Reshaping a nanobody against IlvY

The starting design is a nanobody whose three binding loops rest across helices of IlvY, a bacterial DNA-binding transcriptional regulator. All structures and outcomes here are predictions, with no experimental measurements behind them.

Target sequence: MDLRDLKTFLHLAESRHFGRSARAMHVSPSTLSRQIQRLEEDLGQPLFVRDNRTVTLTEAGEELRVFAQQTLLQYQQLRHTIDQQGRRSLVNYISSAR

Starting nanobody: DVQLVESGGGSVQAGGSLRLSCAASGRLFNFYTVAWFRQAPGKEREFVVAINTIIDYISYADSVKGRFTISVDNAKDTVYLQMNSLKPEDTAVYYCAASRRFFRNRDDADYWGLGTQVTVSS

Predicted complex (target, then binder):
């Protein structure tokens, strides 16, 4: 389970449409289905209700949704922190080269 | 203690266009969702559009689909709402809102702006 898996899961949970999420993730609907199935196997619980008419989260799915939202937000914050440090270091280097 | 400041409101005739801006005093990347709501006089504040830039998901209210477009400039910590083909029923105060989770209900927003007036005359 990695950050890409969490992003894919969240997109499907929000869109509630396999085809739309597959297009957004640049994969086929069958590939998306397999990605979700592997995530369910890794966690040992189904994440979506087994009803081909709807895309609805199970209780385990709702727990993962909360975790995934928090995790991806913290990762985005980390990336911005690192990028700001890189910009500050470059500016300091350029300034001190005079 | 993030502040959200809307701008770009004004008066236009029906069929016209406006572009609203929402500037965040903090970093936009601290939010999972940024959204626009609107409130006409005597009515409840209603959802217009939400964007989640982490998963690249946008959800529009049916009443604005095809006419409104949301976008984000993280370098400027600003969210934009391009409003085209404006109608008199679009007249409202438009509010920017943000949350650390996905939301479409006003009760789930963590932060609100003060609003900007949009008036569309026939």
């Amino acid at each position: 389970m990695d950050l890409r898996d969490l992003k894919t899961f969240l997109h499907l949970a929000e869109s509630r449409h396999f085809g739309r999420s597959a297009r957004a993730m640049h994969v086929s609907p069958s590939t998306l289905s397999r990605q979700i199935q592997r995530l369910e196997e890794d966690l040992g619980q189904p994440l979506f209700v087994r009803d081909n008419r709807t895309v609805t989260l199970t209780e385990a799915g709702e727990e993962l949704r909360v975790f995934a939202q928090q995790t991806l937000l913290q990762y985005q914050q980390l990336r911005h922190t690192i990028d700001q440090q890189g910009r500050r270091s470059l500016v300091n280097y350029i300034s001190s080269a005079r | 203690d993030v502040q959200l400041v809307e701008s770009g409101g004004g008066s236009v005739q029906a069929g016209g266009s406006l572009r609203l801006s929402c500037a965040a005093s903090g970093r936009l990347f601290n939010f999972y969702t940024v959204a626009w709501f609107r409130q006409a006089p005597g009515k409840e504040r209603e959802f217009v559009v939400a964007i989640n830039t982490i998963i690249d998901y946008i959800s529009y209210a049916d009443s604005v689909k095809g006419r409104f477009t949301i976008s984000v400039d993280n370098a400027k910590d600003t969210v934009y709402l391009q409003m085209n083909s404006l109608k008199p029923e679009d007249t409202a105060v438009y509010y920017c809102a943000a949350s650390r989770r996905f939301f479409r209900n006003r009760d789930d927003a963590d932060y609100w702006g003060l609003g900007t007036q949009v008036t569309v005359s026939s």

Numbering runs sequentially along each chain, without an antibody scheme. In the binder's CDR1 loop, Phe29 lies against target Gln76, Gln77 and His80, Asn30 hydrogen-bonds to Gln77, and Tyr32 meets target Leu10 and Gln69. In CDR2, Ile54 covers target Leu72, Leu73 and Gln76, Ile55 and Tyr57 lean on the helix carrying target His11 and Glu14, and Asp56 forms a salt bridge with target Lys7. From CDR3, Phe102 also reaches Glu14. This design is the running best until a mutant outranks it.

Does combining Y32L, I54D, I55T and F102Y reduce affinity for the target? Yes, predicted affinity falls sharply, and no reliable pose emerges. A charged aspartate beside target Leu72 and Leu73 is a plausible cause, since burying charge is costly, but any of the swaps could contribute.

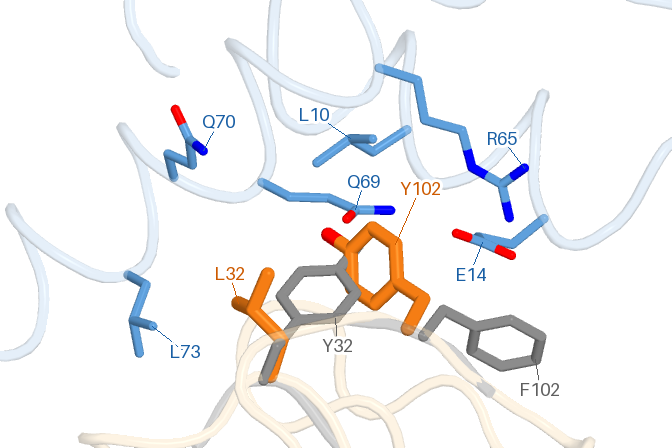
F102Y and Y32L laid onto the earlier pose near target Leu10, Glu14 and Gln69, with old side chains gray, new ones orange and target residues blue. In every panel, a dashed line is a polar contact in that particular model; the discussion ignores those that don't recur across predictions.

Does the mutant with F29R and I54S hold on more tightly? Seemingly not: its modelled grip loosens greatly, and its placement is uncertain. Both swaps make hydrophobic side chains polar, which probably undermines packing from target Leu72 to His80.

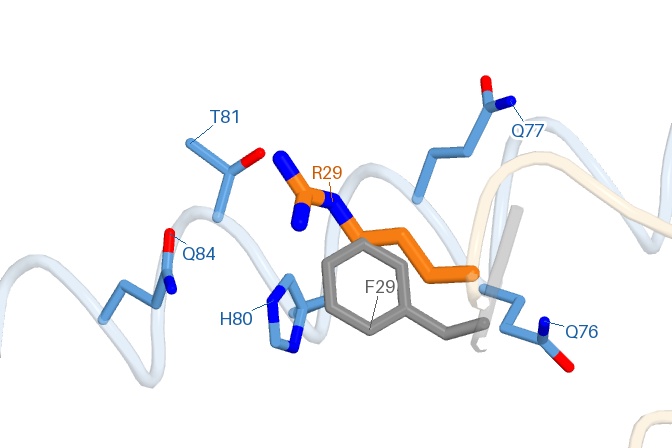
F29R beside target Gln76, Gln77 and His80.

Y32L, D56G, R101Q and N105S: keep or toss? Either would do, as predicted binding is about the same, so the starting design stays. Binder Leu32 keeps target Gln69 but leaves Leu10, and Gly56 gives up the salt bridge to target Lys7, suggesting that it is dispensable. The other two positions had little or no contact to lose.

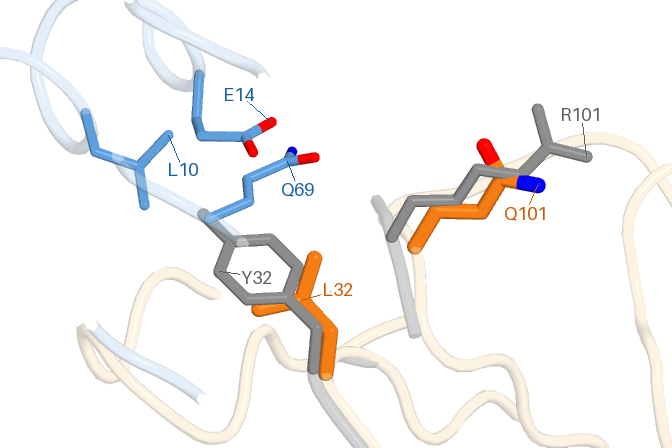
Y32L and R101Q with target Leu10, Glu14 and Gln69.

With I54V, is binding tightened or loosened? Tightened, by the prediction, and this mutant becomes the running best. Valine, one carbon smaller, still covers target Leu72 and Leu73 but withdraws from Gln76, which now hydrogen-bonds to binder Thr53. The Lys7 salt bridge disappears. Trimming the side chain may let the loop settle while preserving its hydrophobic contact.

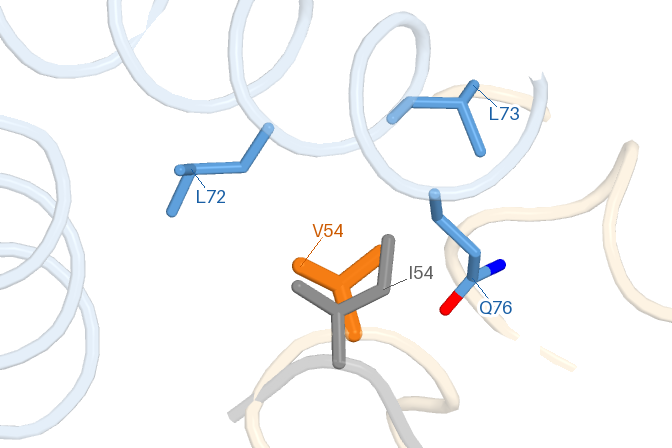
I54V beside target Leu72, Leu73 and Gln76.

True or false: relative to the running best, F29L, Y32V, Y57L and F102Y would favor binding? False; computed binding hardly moves. In the running best, binder Tyr32 and Asn52 both hydrogen-bond to target Glu14. The mutant loses those bonds and some packing, but new backbone bonds from binder Ile58 and Arg100 to target Arg20 and Gln70, respectively, may compensate.

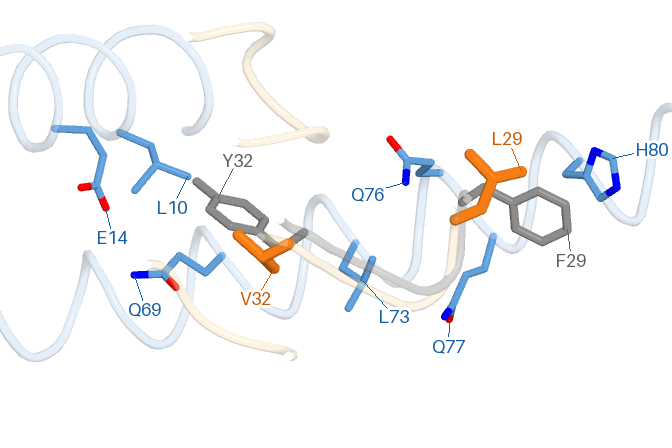
F29L and Y32V with target Glu14, Leu73, Gln76 and His80.

What do F29L and R101A do to target engagement? Essentially no change is predicted. Binder Leu29 keeps the backbone hydrogen bond to target Gln76 but leaves Gln77 and His80. Binder Arg27 moves against His80, perhaps filling in, while Ala101 remains at the margin.

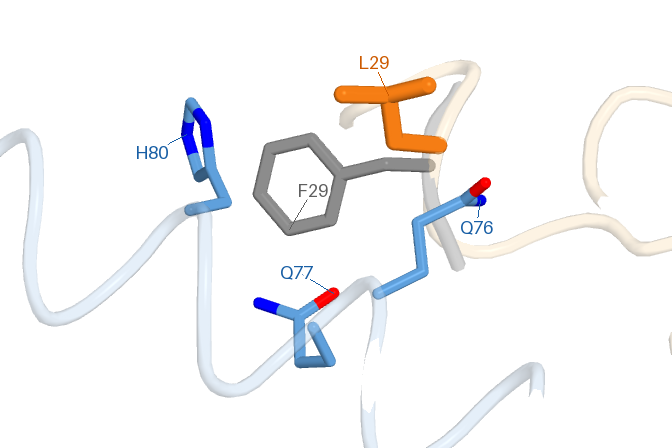
F29L beside target Gln76, Gln77 and His80.

Does I55T reduce affinity? No, predicted affinity seems steady, and the swap is not adopted. The smaller, more polar threonine keeps target Leu10 and His11 while releasing Lys7 and Glu14, and binder Val54 slips off target Leu73. Isoleucine's full bulk appears unnecessary.

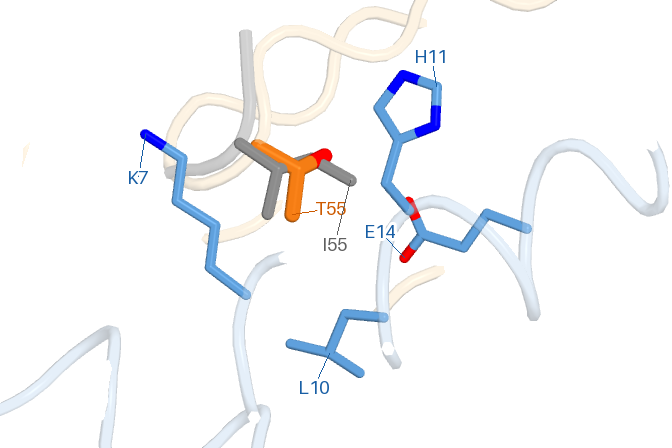
I55T among target Lys7, Leu10, His11 and Glu14.

Does the mutant with F29L and Y57D hold on more tightly? Seemingly not; its predicted grip loosens, even with the Lys7 salt bridge restored. Binder Tyr57 lay across target His11, Glu14 and Ser15, whereas aspartate only grazes His11 and brings negative charge near Glu14. Since earlier mutants tolerated F29L, Y57D is the likelier cause.

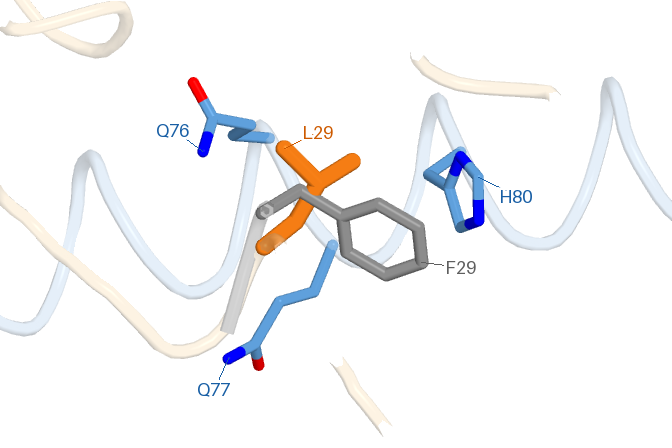
F29L with target Gln76, Gln77 and His80.

F31K, Y32G, V54A and R101S: keep or toss? Toss; modelled binding worsens. Glycine cannot replace the tyrosine ring against target Leu10 and Glu14, and alanine no longer reaches target Leu72. The pose shifts, pulling binder Phe29 off target Gln76 and Gln77. New hydrogen bonds, including one from binder Ser101 to target Arg65, apparently fail to make up the loss.

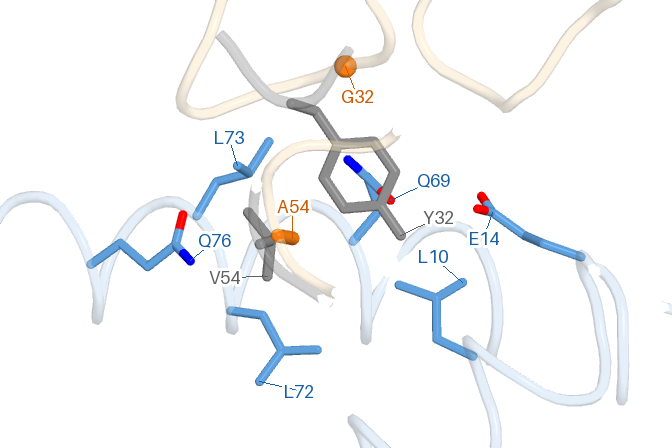
V54A and Y32G with target Leu10, Glu14, Leu72 and Leu73.

With F102M, is binding tightened or loosened? Seemingly neither, as computed. Methionine preserves both the packing against target Glu14 and the backbone bond to Gln69, although binder Arg100 leaves target Leu73. An aromatic ring looks optional here.

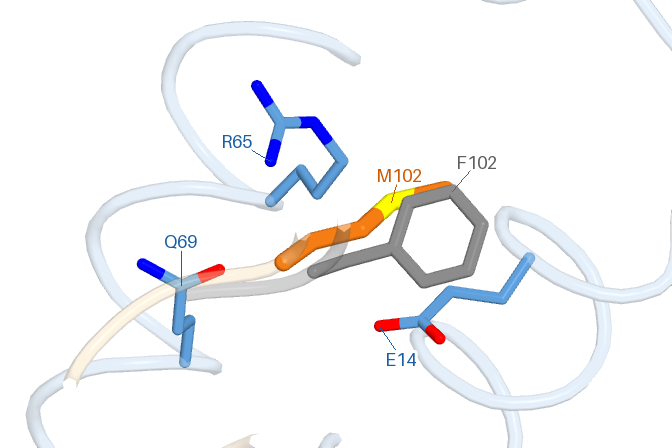
F102M near target Glu14, Arg65 and Gln69.

True or false: Y32F with Y57H would favor binding? False; the pair is predicted to disfavor it. Lacking the hydroxyl, binder Phe32 loses its hydrogen bond and packing with target Glu14. Binder His57 keeps tyrosine's partners but offers a smaller, more polar ring. Either swap could matter, particularly as the Y32V mutant lost the same bond without a net cost.

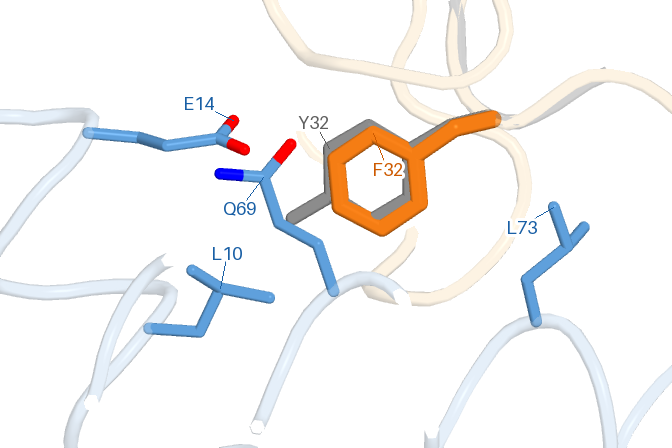
Y32F beside target Leu10, Glu14 and Gln69.

What follows for target engagement from N30D, Y32F, T33S and D56G? Weaker engagement is predicted. Binder Asp30 loses the hydrogen bond to target Gln77, binder positions 32 and 52 lose theirs to Glu14, and binder Thr53 loses its bond to Gln76. This thinning of the polar network probably outweighs new CDR3 contacts, though no single swap is isolated.

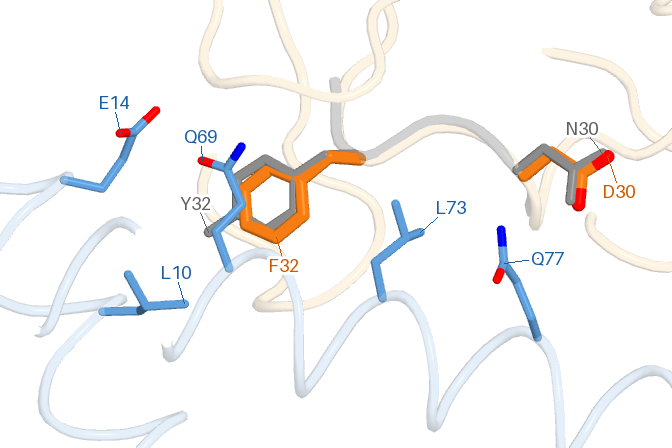
Y32F and N30D with target Glu14, Leu73 and Gln77.

Does combining F29S, Y32L, V54I and I55T reduce affinity? Yes, computed affinity decreases. Binder Ser29 no longer covers target Gln77 and His80, and binder Leu32 leaves target Leu10 and Glu14. Losing both rings while undoing the helpful valine may cost more than is gained, even with a new hydrogen bond from binder Thr55 to Glu14.

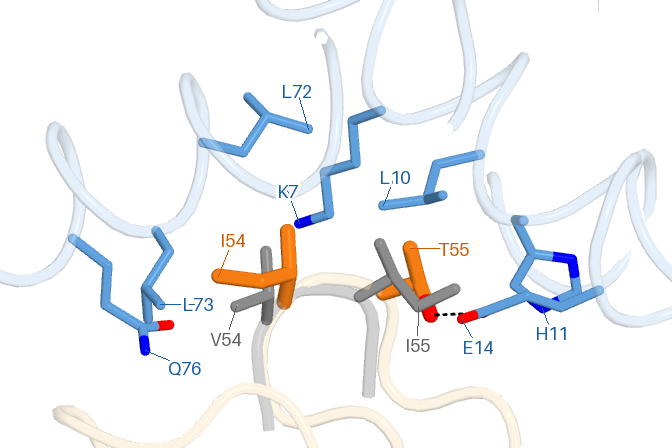
I55T and V54I with target Leu10, His11, Glu14 and Leu72.

Does the Y32K mutant hold on more tightly? Seemingly not: its predicted grip is far looser, with no dependable pose. Lysine might look like a partner for target Glu14, but the tyrosine also lay against target Leu10 and Gln69. This lone swap suggests that the spot accommodates a flexible, charged chain poorly.

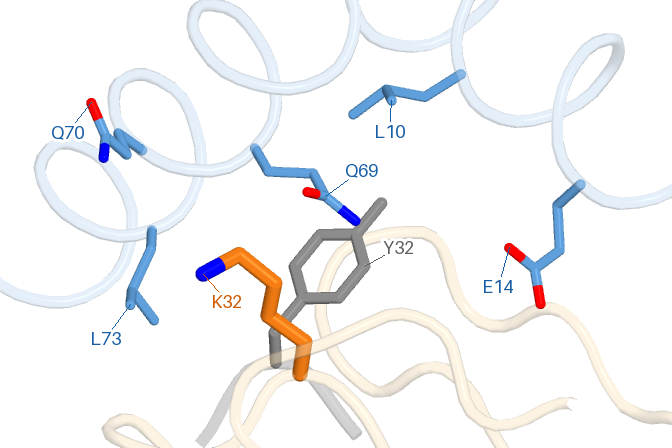
Y32K near target Leu10, Glu14 and Gln69.

N52S with I55T: keep or toss? Keep; predicted binding improves, and both join I54V in the running best. Binder Ser52 only brushes target Glu14, while binder Thr55 takes over the hydrogen bond and still rests on target Leu10 and His11. Because I55T alone was neutral, the gain seems to need N52S, perhaps because the shorter serine makes room for threonine to bond.

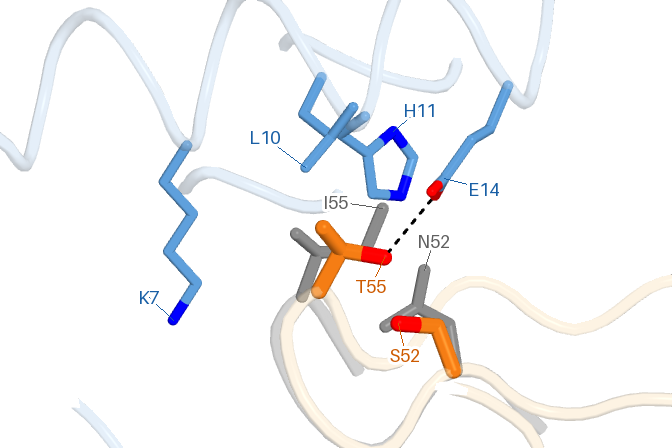
I55T and N52S with target Leu10, His11 and Glu14.

With F31I, T55Q, Y57N and R101Y, is binding tightened or loosened? Greatly loosened, by the prediction. Without a trustworthy pose, contacts cannot explain why. Glutamine may be too long for threonine's place beside target Glu14, and asparagine lacks the broad ring that covered target His11 and Ser15.

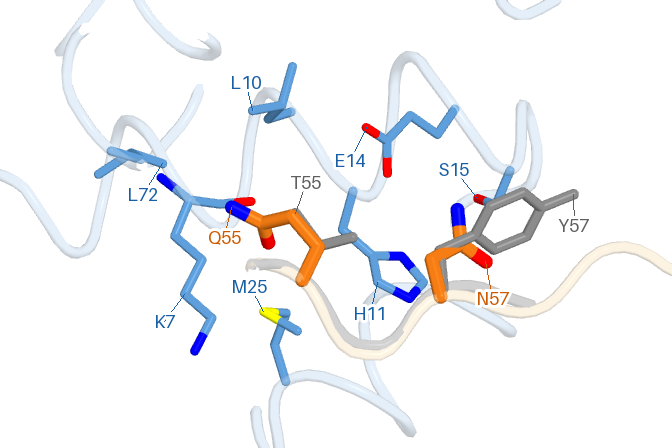
T55Q and Y57N laid onto the earlier pose near target His11, Glu14 and Ser15.

True or false: R27K, F29Y, T53L and R101Q would favor binding? True in the prediction, and all four enter the running best. Binder Tyr29 keeps phenylalanine's contacts with target Gln76, Gln77 and His80. Yet binder Leu53 loses the bond to Gln76, Val54 leaves target Leu73, and binder Lys27 and Gln101 make little or no contact. The contacts do not explain this gain.

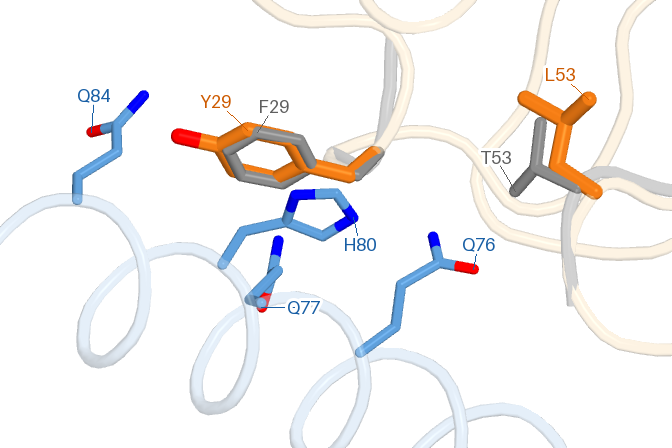
F29Y and T53L with target Gln76, Gln77 and His80.

What do Y29I, F31Y, Y57T and Q101T do to target engagement? Far weaker engagement is expected, and the binder finds no convincing placement. Smaller branched side chains replace the rings against target His80 and His11, plausibly weakening both patches at once, though the swaps cannot be separated.

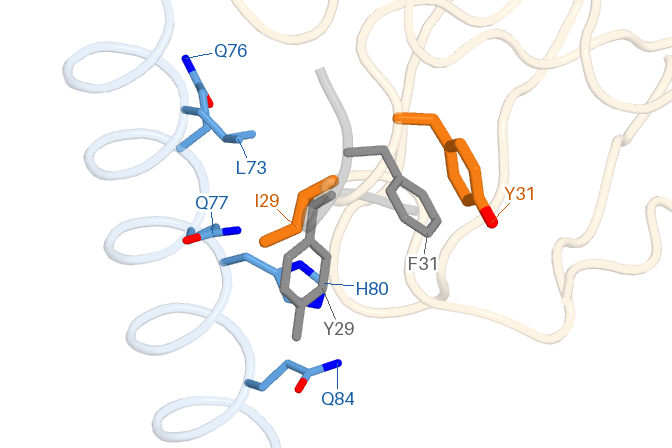
Y29I and F31Y near target Leu73, Gln76, Gln77 and His80.

The best design overall carries R27K, F29Y, N52S, T53L, I54V, I55T and R101Q. Its predicted binding is far better than the starting design's, and its interface is modelled with confidence.

Final nanobody: DVQLVESGGGSVQAGGSLRLSCAASGKLYNFYTVAWFRQAPGKEREFVVAISLVTDYISYADSVKGRFTISVDNAKDTVYLQMNSLKPEDTAVYYCAASRQFFRNRDDADYWGLGTQVTVSS

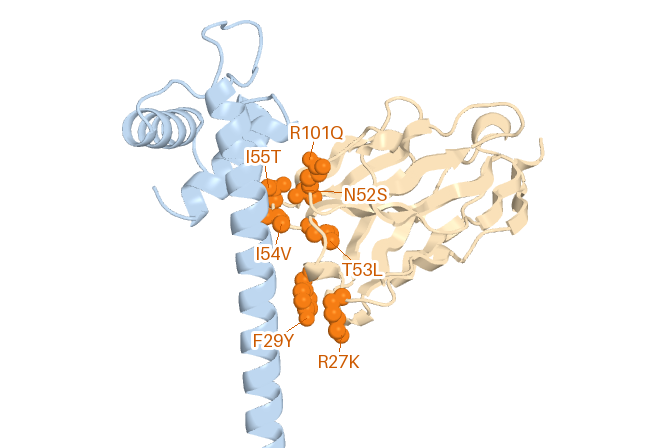
The final complex, with the target pale blue, the binder pale orange and side chains that differ from the start as orange spheres.

The predictions favor a binder that covers two helical patches of IlvY with mostly uncharged side chains. Around target Leu10, His11 and Glu14, they favor binder Tyr32 and Thr55, each packing and hydrogen-bonding to Glu14, with a small serine at 52. Binder position 57 appears to suit tyrosine or leucine, while 102 accepts a ring or methionine and bonds to target Gln69 through its backbone.

On the other patch, they favor a compact valine at binder position 54 against target Leu72 and a ring at 29 over target Gln76, Gln77 and His80, though leucine is tolerated there. Binder Asn30 bonds to Gln77, and binder Arg100 rests on target Leu73. The salt bridge to target Lys7 seems expendable. The clearest thing to avoid is lysine at 32. On the less certain evidence of combined swaps, the predictions also disfavor polar residues at 54, smaller polar residues at 57, and stripping bulk from 32 and 54 together.